# Side-chain swaps in a nanobody against a HicB family antitoxin

The target was a type II toxin-antitoxin system HicB family antitoxin from Rubrobacter, or possibly one domain of it: MEKRSETMRRFAVAIHPDPEDGGFVASIPSLPGVYGQGETEEEALEDVKAALEFTLESMAERGEELPAGDEIVRELAV

The starting binder was a nanobody of 114 residues: QVQLVESGGGLVQVGGSLRLSCVVSGSDISEYNVGWYRQAPGKRREMVADIYTNGDIRYAGSVKGRFTISRDNAKKTSYLQMNNVKPEDTGVYYCRLLGPRHYWGQGTQVTVSS

This is the structural model for those sequences.
Amino acid sequence: MEKRSETMRRFAVAIHPDPEDGGFVASIPSLPGVYGQGETEEEALEDVKAALEFTLESMAERGEELPAGDEIVRELAV
Amino acid sequence: QVQLVESGGGLVQVGGSLRLSCVVSGSDISEYNVGWYRQAPGKRREMVADIYTNGDIRYAGSVKGRFTISRDNAKKTSYLQMNNVKPEDTGVYYCRLLGPRHYWGQGTQVTVSS
């Protein structure tokens, strides 16, 4: 019951506009192949979260080592 | 230039079956996740099924067990087999390539009549 650390993984998400079809594309930089999309940033975030959860579940089902997640992400203005 | 052309839409009775096809030109599809999405009038476009480059498949809960997505990379084609269709399956169905780039087809209408 006590060990929930594996369910509290944090991942950095990159979200940006899609210049060709509009809306937004989200990705997980530390997990190539995990993408999401939506008409708003919130929708793209929800979609990539679902894709991430599916990917982690599939990795676990195959017996693959799960990633620990990202530690901390910060933005720098230049 | 990449083009996605969906086909196979039309009118189908509740409980019936329909097979959609998506043919891609202008690119290989082996590097892309292929998805099928649908949009009903007045609603947002929603994911129906995704098939990943490694062959993993994700379905929306509302279609799991009734729909089957597949891909044939050699033919640059994805299929969506729709079985036991319900009125809520009505909408425009789009195929989509998703990777570092993102491409949509124009859609094919599916109408489930009761």

Every structure and every verdict on binding here came from computation, with nothing measured at the bench. Residues are numbered sequentially along each chain, without an antibody numbering scheme.

The site spanned strands, loops and a helical face. In the starting model, the binder's CDR3 residues Leu98 and His102 lay against the target's strands, at Asp18, Val25, Tyr35 and Gly36, while Asn33 in CDR1 hydrogen-bonded to the backbone of target Gly33. On the helical face, the binder's CDR2 residues Tyr52, Asp56 and Arg58 gathered around target Phe54. Each mutant was built from and compared with the reference, meaning the best design up to that point.

## H102L and Y103H

Note: H102L with Y103H was expected to strengthen the complex greatly. In CDR3, His102 had hydrogen-bonded to target Asp18 and rested against it and Val25. Leu102 held Asp18 through a backbone hydrogen bond and covered Val25 and Gln37, while position 103 still only grazed target Asp21.

Binder Arg101 gained a salt bridge to target Asp18 and contact with Pro19 and Glu20, which perhaps outweighed the loss of binder Arg58's salt bridge to target Asp47. Both swaps entered the reference.

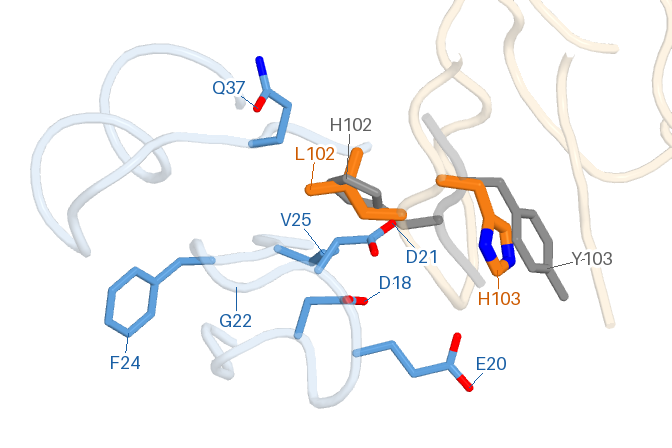
H102L and Y103H near target Asp18, Asp21, Val25 and Gln37, with old side chains in gray, new ones in orange and target residues in blue. These views use one predicted model apiece and draw its polar contacts as dashes; the description keeps to bonds found in a majority of the models.

## R101L and L102W

Following R101L and L102W, the complex was predicted to be far less stable. Binder Arg101 had paired with the target's Asp18 and Glu20, which leucine cannot do, and tryptophan may have been too bulky beside target Val25. The mutant could not be placed reliably on the target, so both explanations remained inferences.

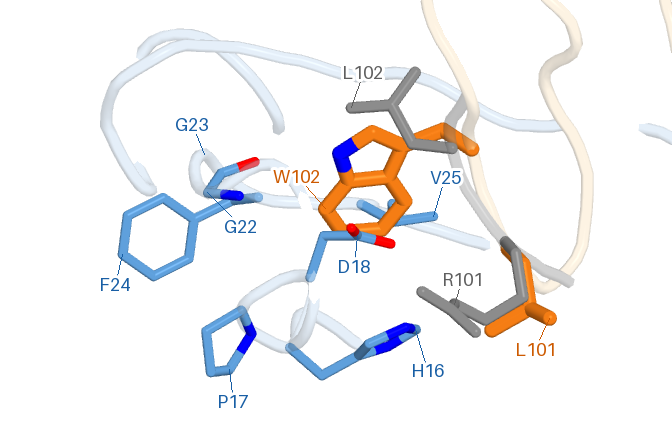
R101L and L102W laid onto the earlier design's pose, near target Asp18, Gly23 and Val25.

## L98F and G99I

What L98F and G99I produced was much weaker predicted binding. Binder Leu98 had nestled against the target's Val25, Tyr35, Gly36 and Gln37, with Gly99 skimming the same patch. Enlarging both may have crowded CDR3 off the strands, although no dependable model of the complex emerged.

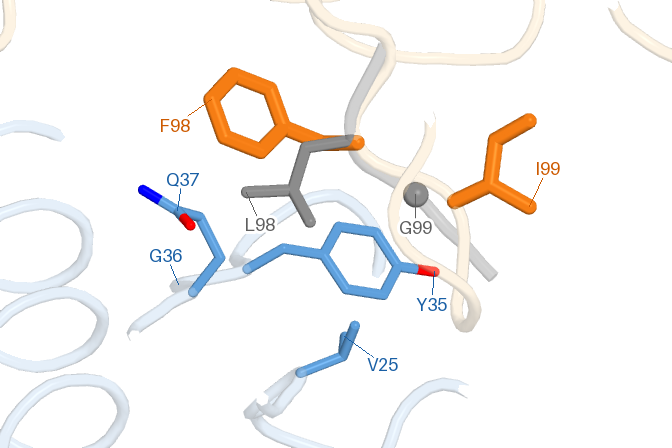
L98F and G99I beside target Val25, Tyr35, Gly36 and Gln37.

## D56T

Note: D56T was expected to weaken the complex severely. Threonine kept this CDR2 position against target Phe54 but lost the salt bridge to target Arg62, and binder Arg101 slipped from target Glu20. The aspartate's negative charge probably supplied something that packing alone could not.

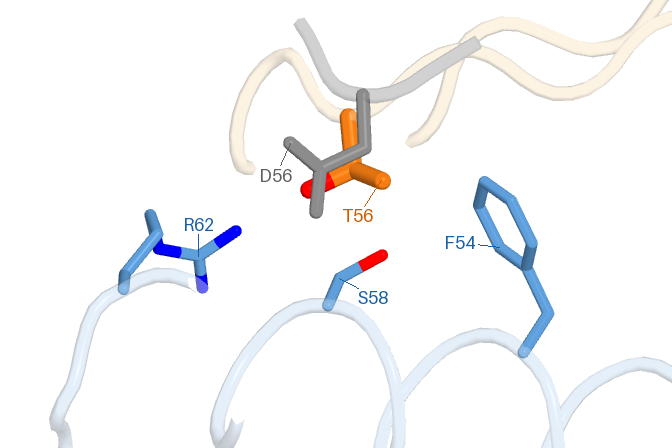
D56T with target Phe54, Ser58 and Arg62.

## L98G and L102R

Following L98G and L102R, the modelled complex was much less stable. Binder Arg102 reached further than leucine had, adding a salt bridge to target Glu39 and hydrogen bonds to Gln37 and the Gly22 backbone. Framework Arg44 also paired with target Glu46. Binder Gly98, however, kept only a faint touch on target Tyr35, and the new polar contacts apparently could not repay the lost leucine packing.

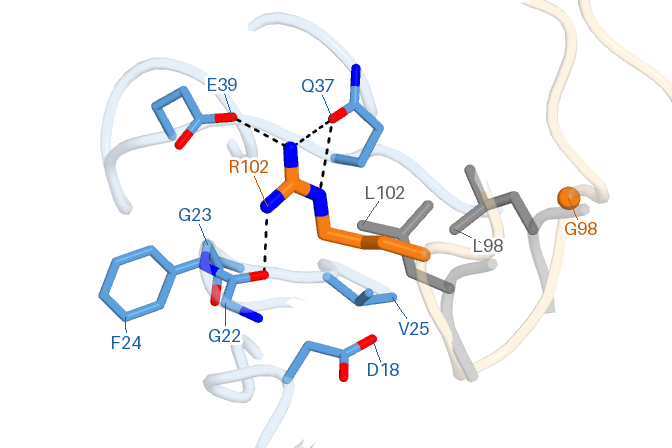
L98G and L102R with target Asp18, Gly22, Val25, Gln37 and Glu39.

## L98F

What L98F produced on its own was far weaker computed binding. The leucine's fit against the target's strands gave way to an uncertain binding position, even with binder Gly99 intact. Phenylalanine is also hydrophobic, so its larger, flatter shape was the likely problem.

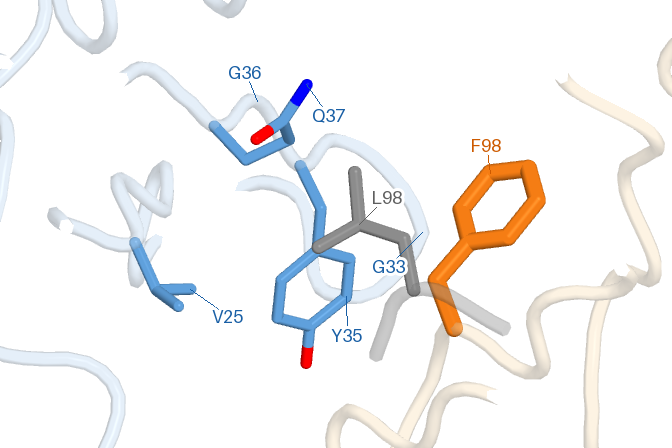
L98F near target Val25, Tyr35, Gly36 and Gln37.

## R96Q

Note: R96Q was expected to strengthen the complex. At the base of CDR3, Arg96 had made no lasting contact with the target, and Gln96 only brushed target Gln37. Binder Leu102 even lost its backbone hydrogen bond to target Asp18, so the contacts did not explain the gain. A shorter, neutral side chain may have been easier to accommodate. The swap was carried forward.

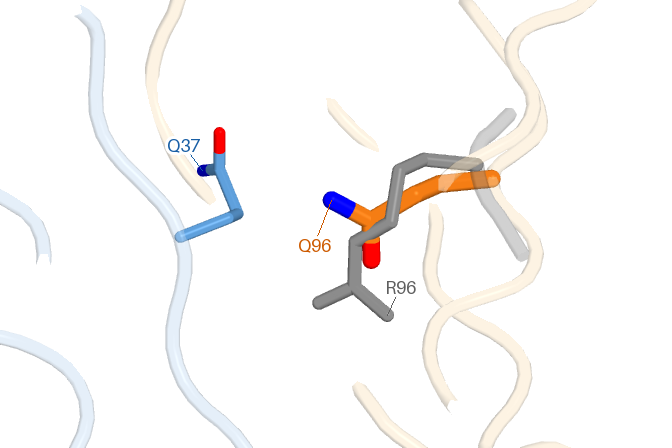
R96Q beside target Gln37.

## L98G and L102S

Following L98G and L102S, predicted stability fell sharply, and the binder found no well-defined position. Its Leu98 had covered the target's strand patch, and Leu102 had leaned on target Gln37. Glycine and serine offer little nonpolar surface, which plausibly left CDR3 without a foothold.

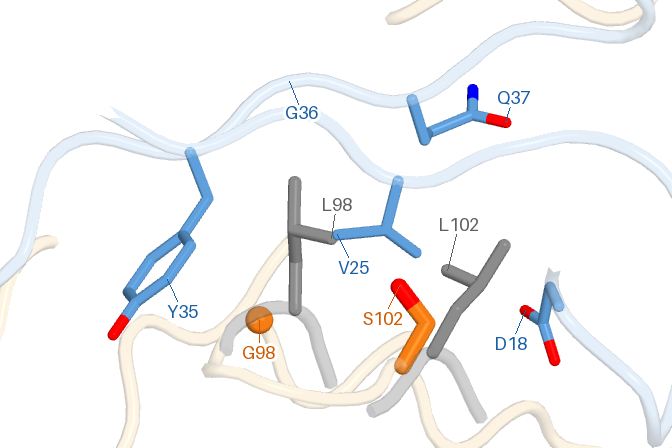
L98G and L102S with target Asp18, Val25, Tyr35 and Gln37.

## N33V and I57H

What N33V and I57H produced was weaker predicted binding. Valine has no polar side-chain group, and binder position 33 lost its hydrogen bond to the backbone of target Gly33. Position 57 stayed at the fringe of target Phe54, while binder Pro100 gained contact with target Tyr35. The missing bond was the likelier cause, though neither swap was tested alone.

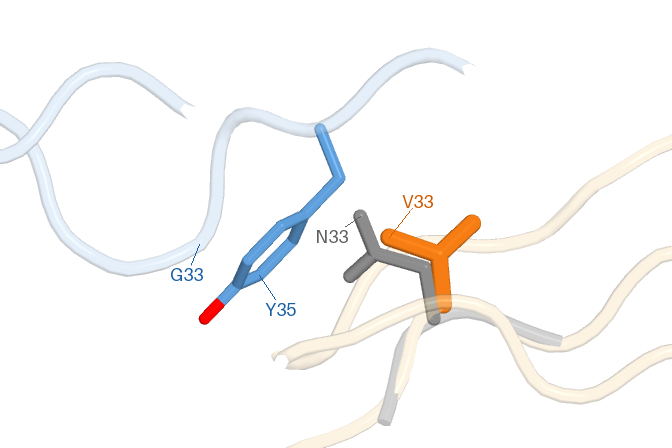
N33V next to target Gly33 and Tyr35.

## I57P and L98I

Note: I57P with L98I was expected to weaken the complex greatly. No trustworthy arrangement of the two proteins emerged. Isoleucine branches nearer the backbone than leucine and may have fitted the target's strands poorly. Equally, proline could have distorted CDR2, even though Ile57 had hardly met target Phe54.

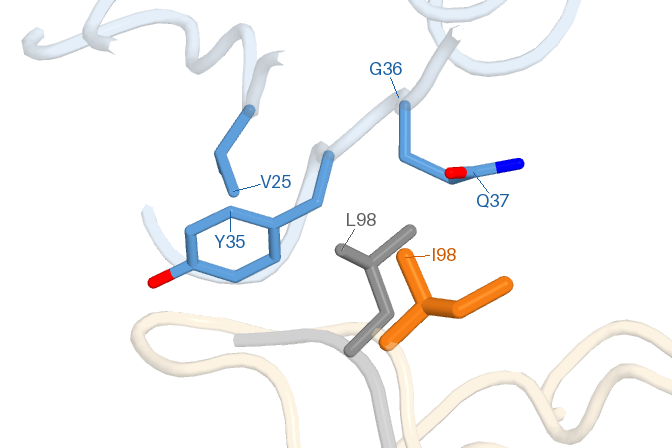
L98I with target Val25, Tyr35, Gly36 and Gln37.

## D56M

Following D56M, the complex was computed to be less stable. Binder Met56 lay against the target's Phe54 and Thr55 but gave up the salt bridge to Arg62. As with threonine, a neutral residue seemed unable to replace the charge pair, even with extra packing.

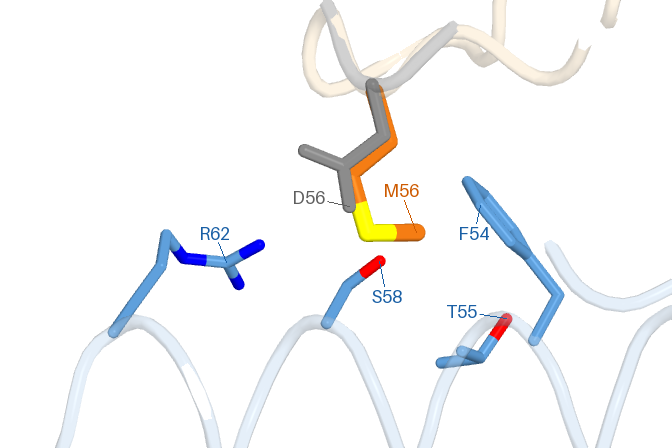
D56M among target Phe54, Thr55, Ser58 and Arg62.

## Y52V

What Y52V produced was much weaker modelled binding. The binder's Tyr52 had rested on target Phe54, whereas the short valine merely grazed target Gly33. Binder Leu102 also left target Gln37. New contacts, from binder Arg58 to target Ala51 and from binder Pro100 to target His16, apparently did not make up for the missing ring.

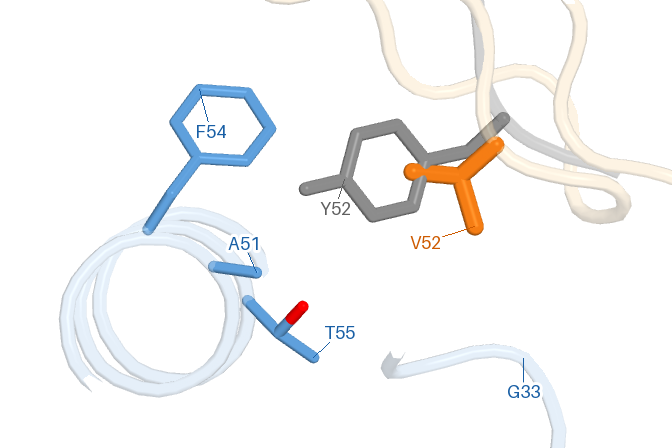
Y52V with target Gly33, Ala51, Phe54 and Thr55.

## Y52L and R58Y

Note: Y52L with R58Y was expected to weaken the complex substantially. Both original CDR2 residues had pressed against target Phe54, and with them replaced the binder's placement became uncertain. A ring at position 58 did not appear to substitute for the one removed at 52.

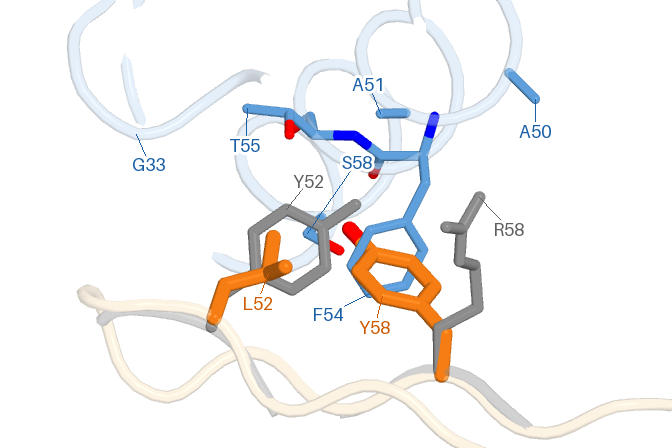
Y52L and R58Y laid onto the earlier design's pose, near target Ala51, Phe54 and Thr55.

## L98Y and G99K

Following L98Y and G99K, the predicted complex was far less stable. Of the leucine's target partners, binder Tyr98 kept only Tyr35, and Lys99 found no consistent partner. Binder Arg101 lost hold of target Asp18 and Pro19. Despite gains elsewhere, including a hydrogen bond from binder Gln96 to target Tyr35, the larger residues seemed to unseat CDR3.

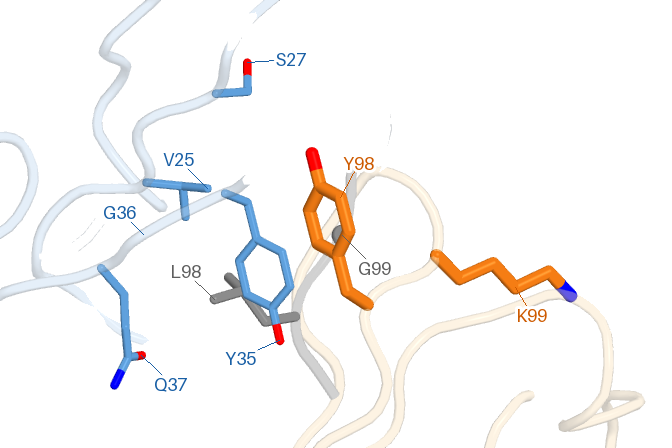
L98Y and G99K near target Val25, Ser27, Tyr35 and Gln37.

## N33F and R101K

What N33F and R101K produced was far weaker predicted binding. Binder Phe33 traded the hydrogen bond to target Gly33 for packing along Gly33, Val34 and Tyr35. Lys101 retained a positive charge, yet lost the arginine's salt bridge to target Asp18 and its contact with Pro19, perhaps because lysine lacks the broad guanidinium group. Either swap could have driven the decline.

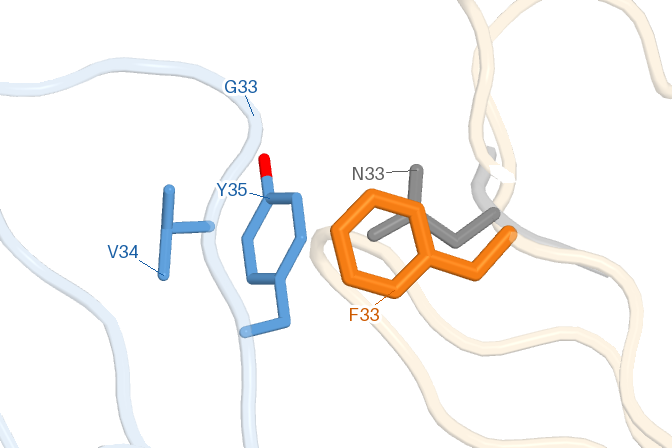
N33F alongside target Gly33, Val34 and Tyr35.

## Y52I

Note: Y52I was expected to weaken the complex severely. Binder Ile52 still reached target Phe54, and contacts appeared elsewhere, including a hydrogen bond from binder Asp56 to target Ser58. The contacts therefore left the drop unexplained. Taken with Y52V, it suggested that a branched aliphatic residue was a poor stand-in for tyrosine.

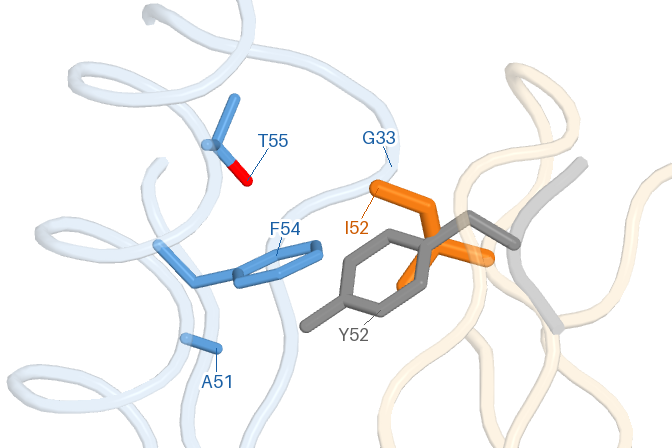
Y52I with target Gly33, Ala51, Phe54 and Thr55.

## L102R and H103Y

Following L102R and H103Y, the complex was predicted to be more stable. Where binder Leu102 had simply leaned on target Gln37, Arg102 formed salt bridges with the target's Asp21 and Glu39 and lay across Gly23 and Val25. It also hydrogen-bonded to Gln37 and the Gly38 backbone, and regained the backbone bond to Asp18. Binder Gln96 and Pro100 settled against target Gln37 and Tyr35, respectively.

The restored Tyr103 had no persistent target contact, so the arginine was the more plausible contributor. L102R had fared badly alongside L98G, but here Leu98 was intact. Both swaps entered the reference.

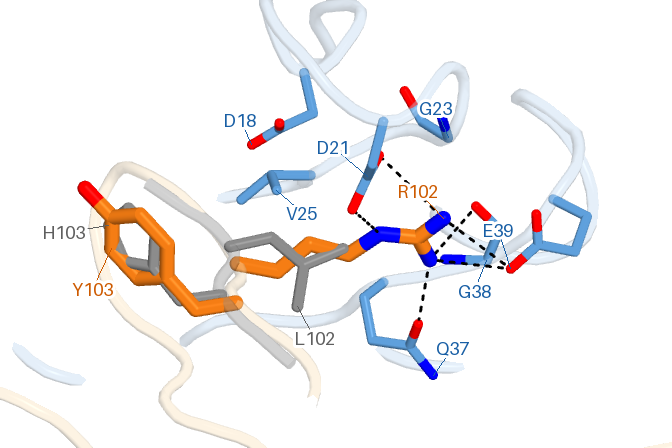
L102R and H103Y with target Asp18, Asp21, Val25, Gln37 and Glu39.

## G99R

What G99R produced was much weaker computed binding. Binder Arg99 packed against target Tyr35, which glycine had only skimmed, but Arg101 lost its salt bridge to target Asp18. Glycine's small size or backbone freedom may have allowed the loop to position that neighbour.

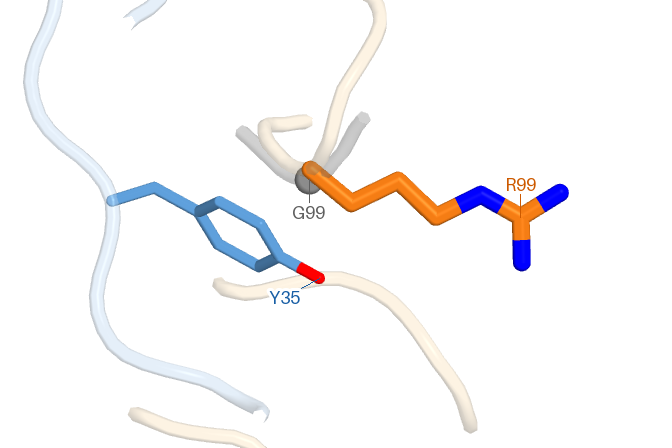
G99R beside target Tyr35.

## I57A and R102V

Note: I57A with R102V was expected to weaken the complex. Binder position 57 remained marginal to target Phe54, while Val102 kept only target Val25 from the arginine's network. Binder Gln96, Leu98 and Arg101 also lost some packing. This suggested that Arg102 had steadied the surrounding loop, although the swaps were not separated.

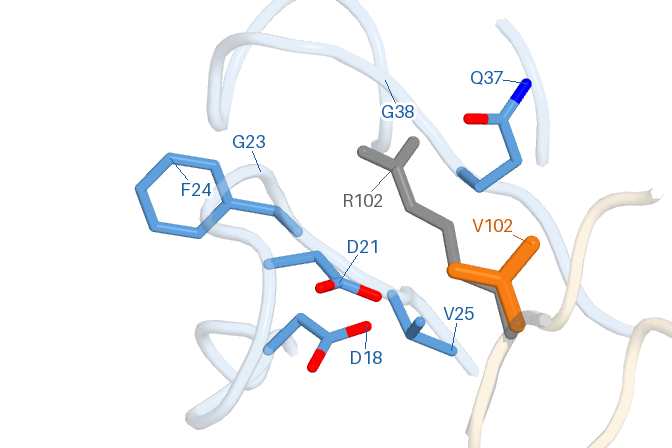
R102V near target Asp18, Asp21, Val25 and Gln37.

## The final design: R96Q and H102R

The best design was the reference established by L102R and H103Y: QVQLVESGGGLVQVGGSLRLSCVVSGSDISEYNVGWYRQAPGKRREMVADIYTNGDIRYAGSVKGRFTISRDNAKKTSYLQMNNVKPEDTGVYYCQLLGPRRYWGQGTQVTVSS

Because position 103 had returned to tyrosine, it differed from the start only by R96Q and H102R. Its predicted binding was far better than the starting nanobody's, and its interface was modelled with confidence. In that model, binder Gln96 and framework Tyr37 both hydrogen-bonded to target Gln37.

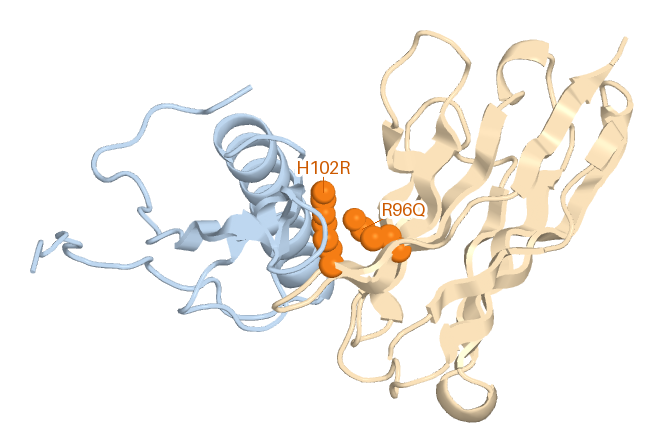
The whole final complex, with the target in pale blue, the binder in pale orange and the side chains that differ from the start as orange spheres.

## What this target wants from a binder

Along the target's strands, the predictions favored leucine at binder position 98, against Val25 and Tyr35 through Gln37, with glycine at 99 and neutral glutamine at 96. Toward the acidic residues nearby, they favored arginines at 101 and 102, the first pairing with target Asp18 and the second with Asp21 and Glu39. On the helical face, they favored binder Tyr52 against target Phe54 and a negative Asp56 opposite target Arg62. The best design also kept Arg58 on target Phe54 and Asn33 bonded to the target's backbone, though these, like positions 101 and 102, were changed only in paired swaps.

The predictions argued against aliphatic replacements at 52, neutral ones at 56 and bulk at 99. Every mutant that replaced Leu98 fared far worse, although only phenylalanine was tested alone. Extra contacts elsewhere did not rescue predicted binding once these core side chains were lost.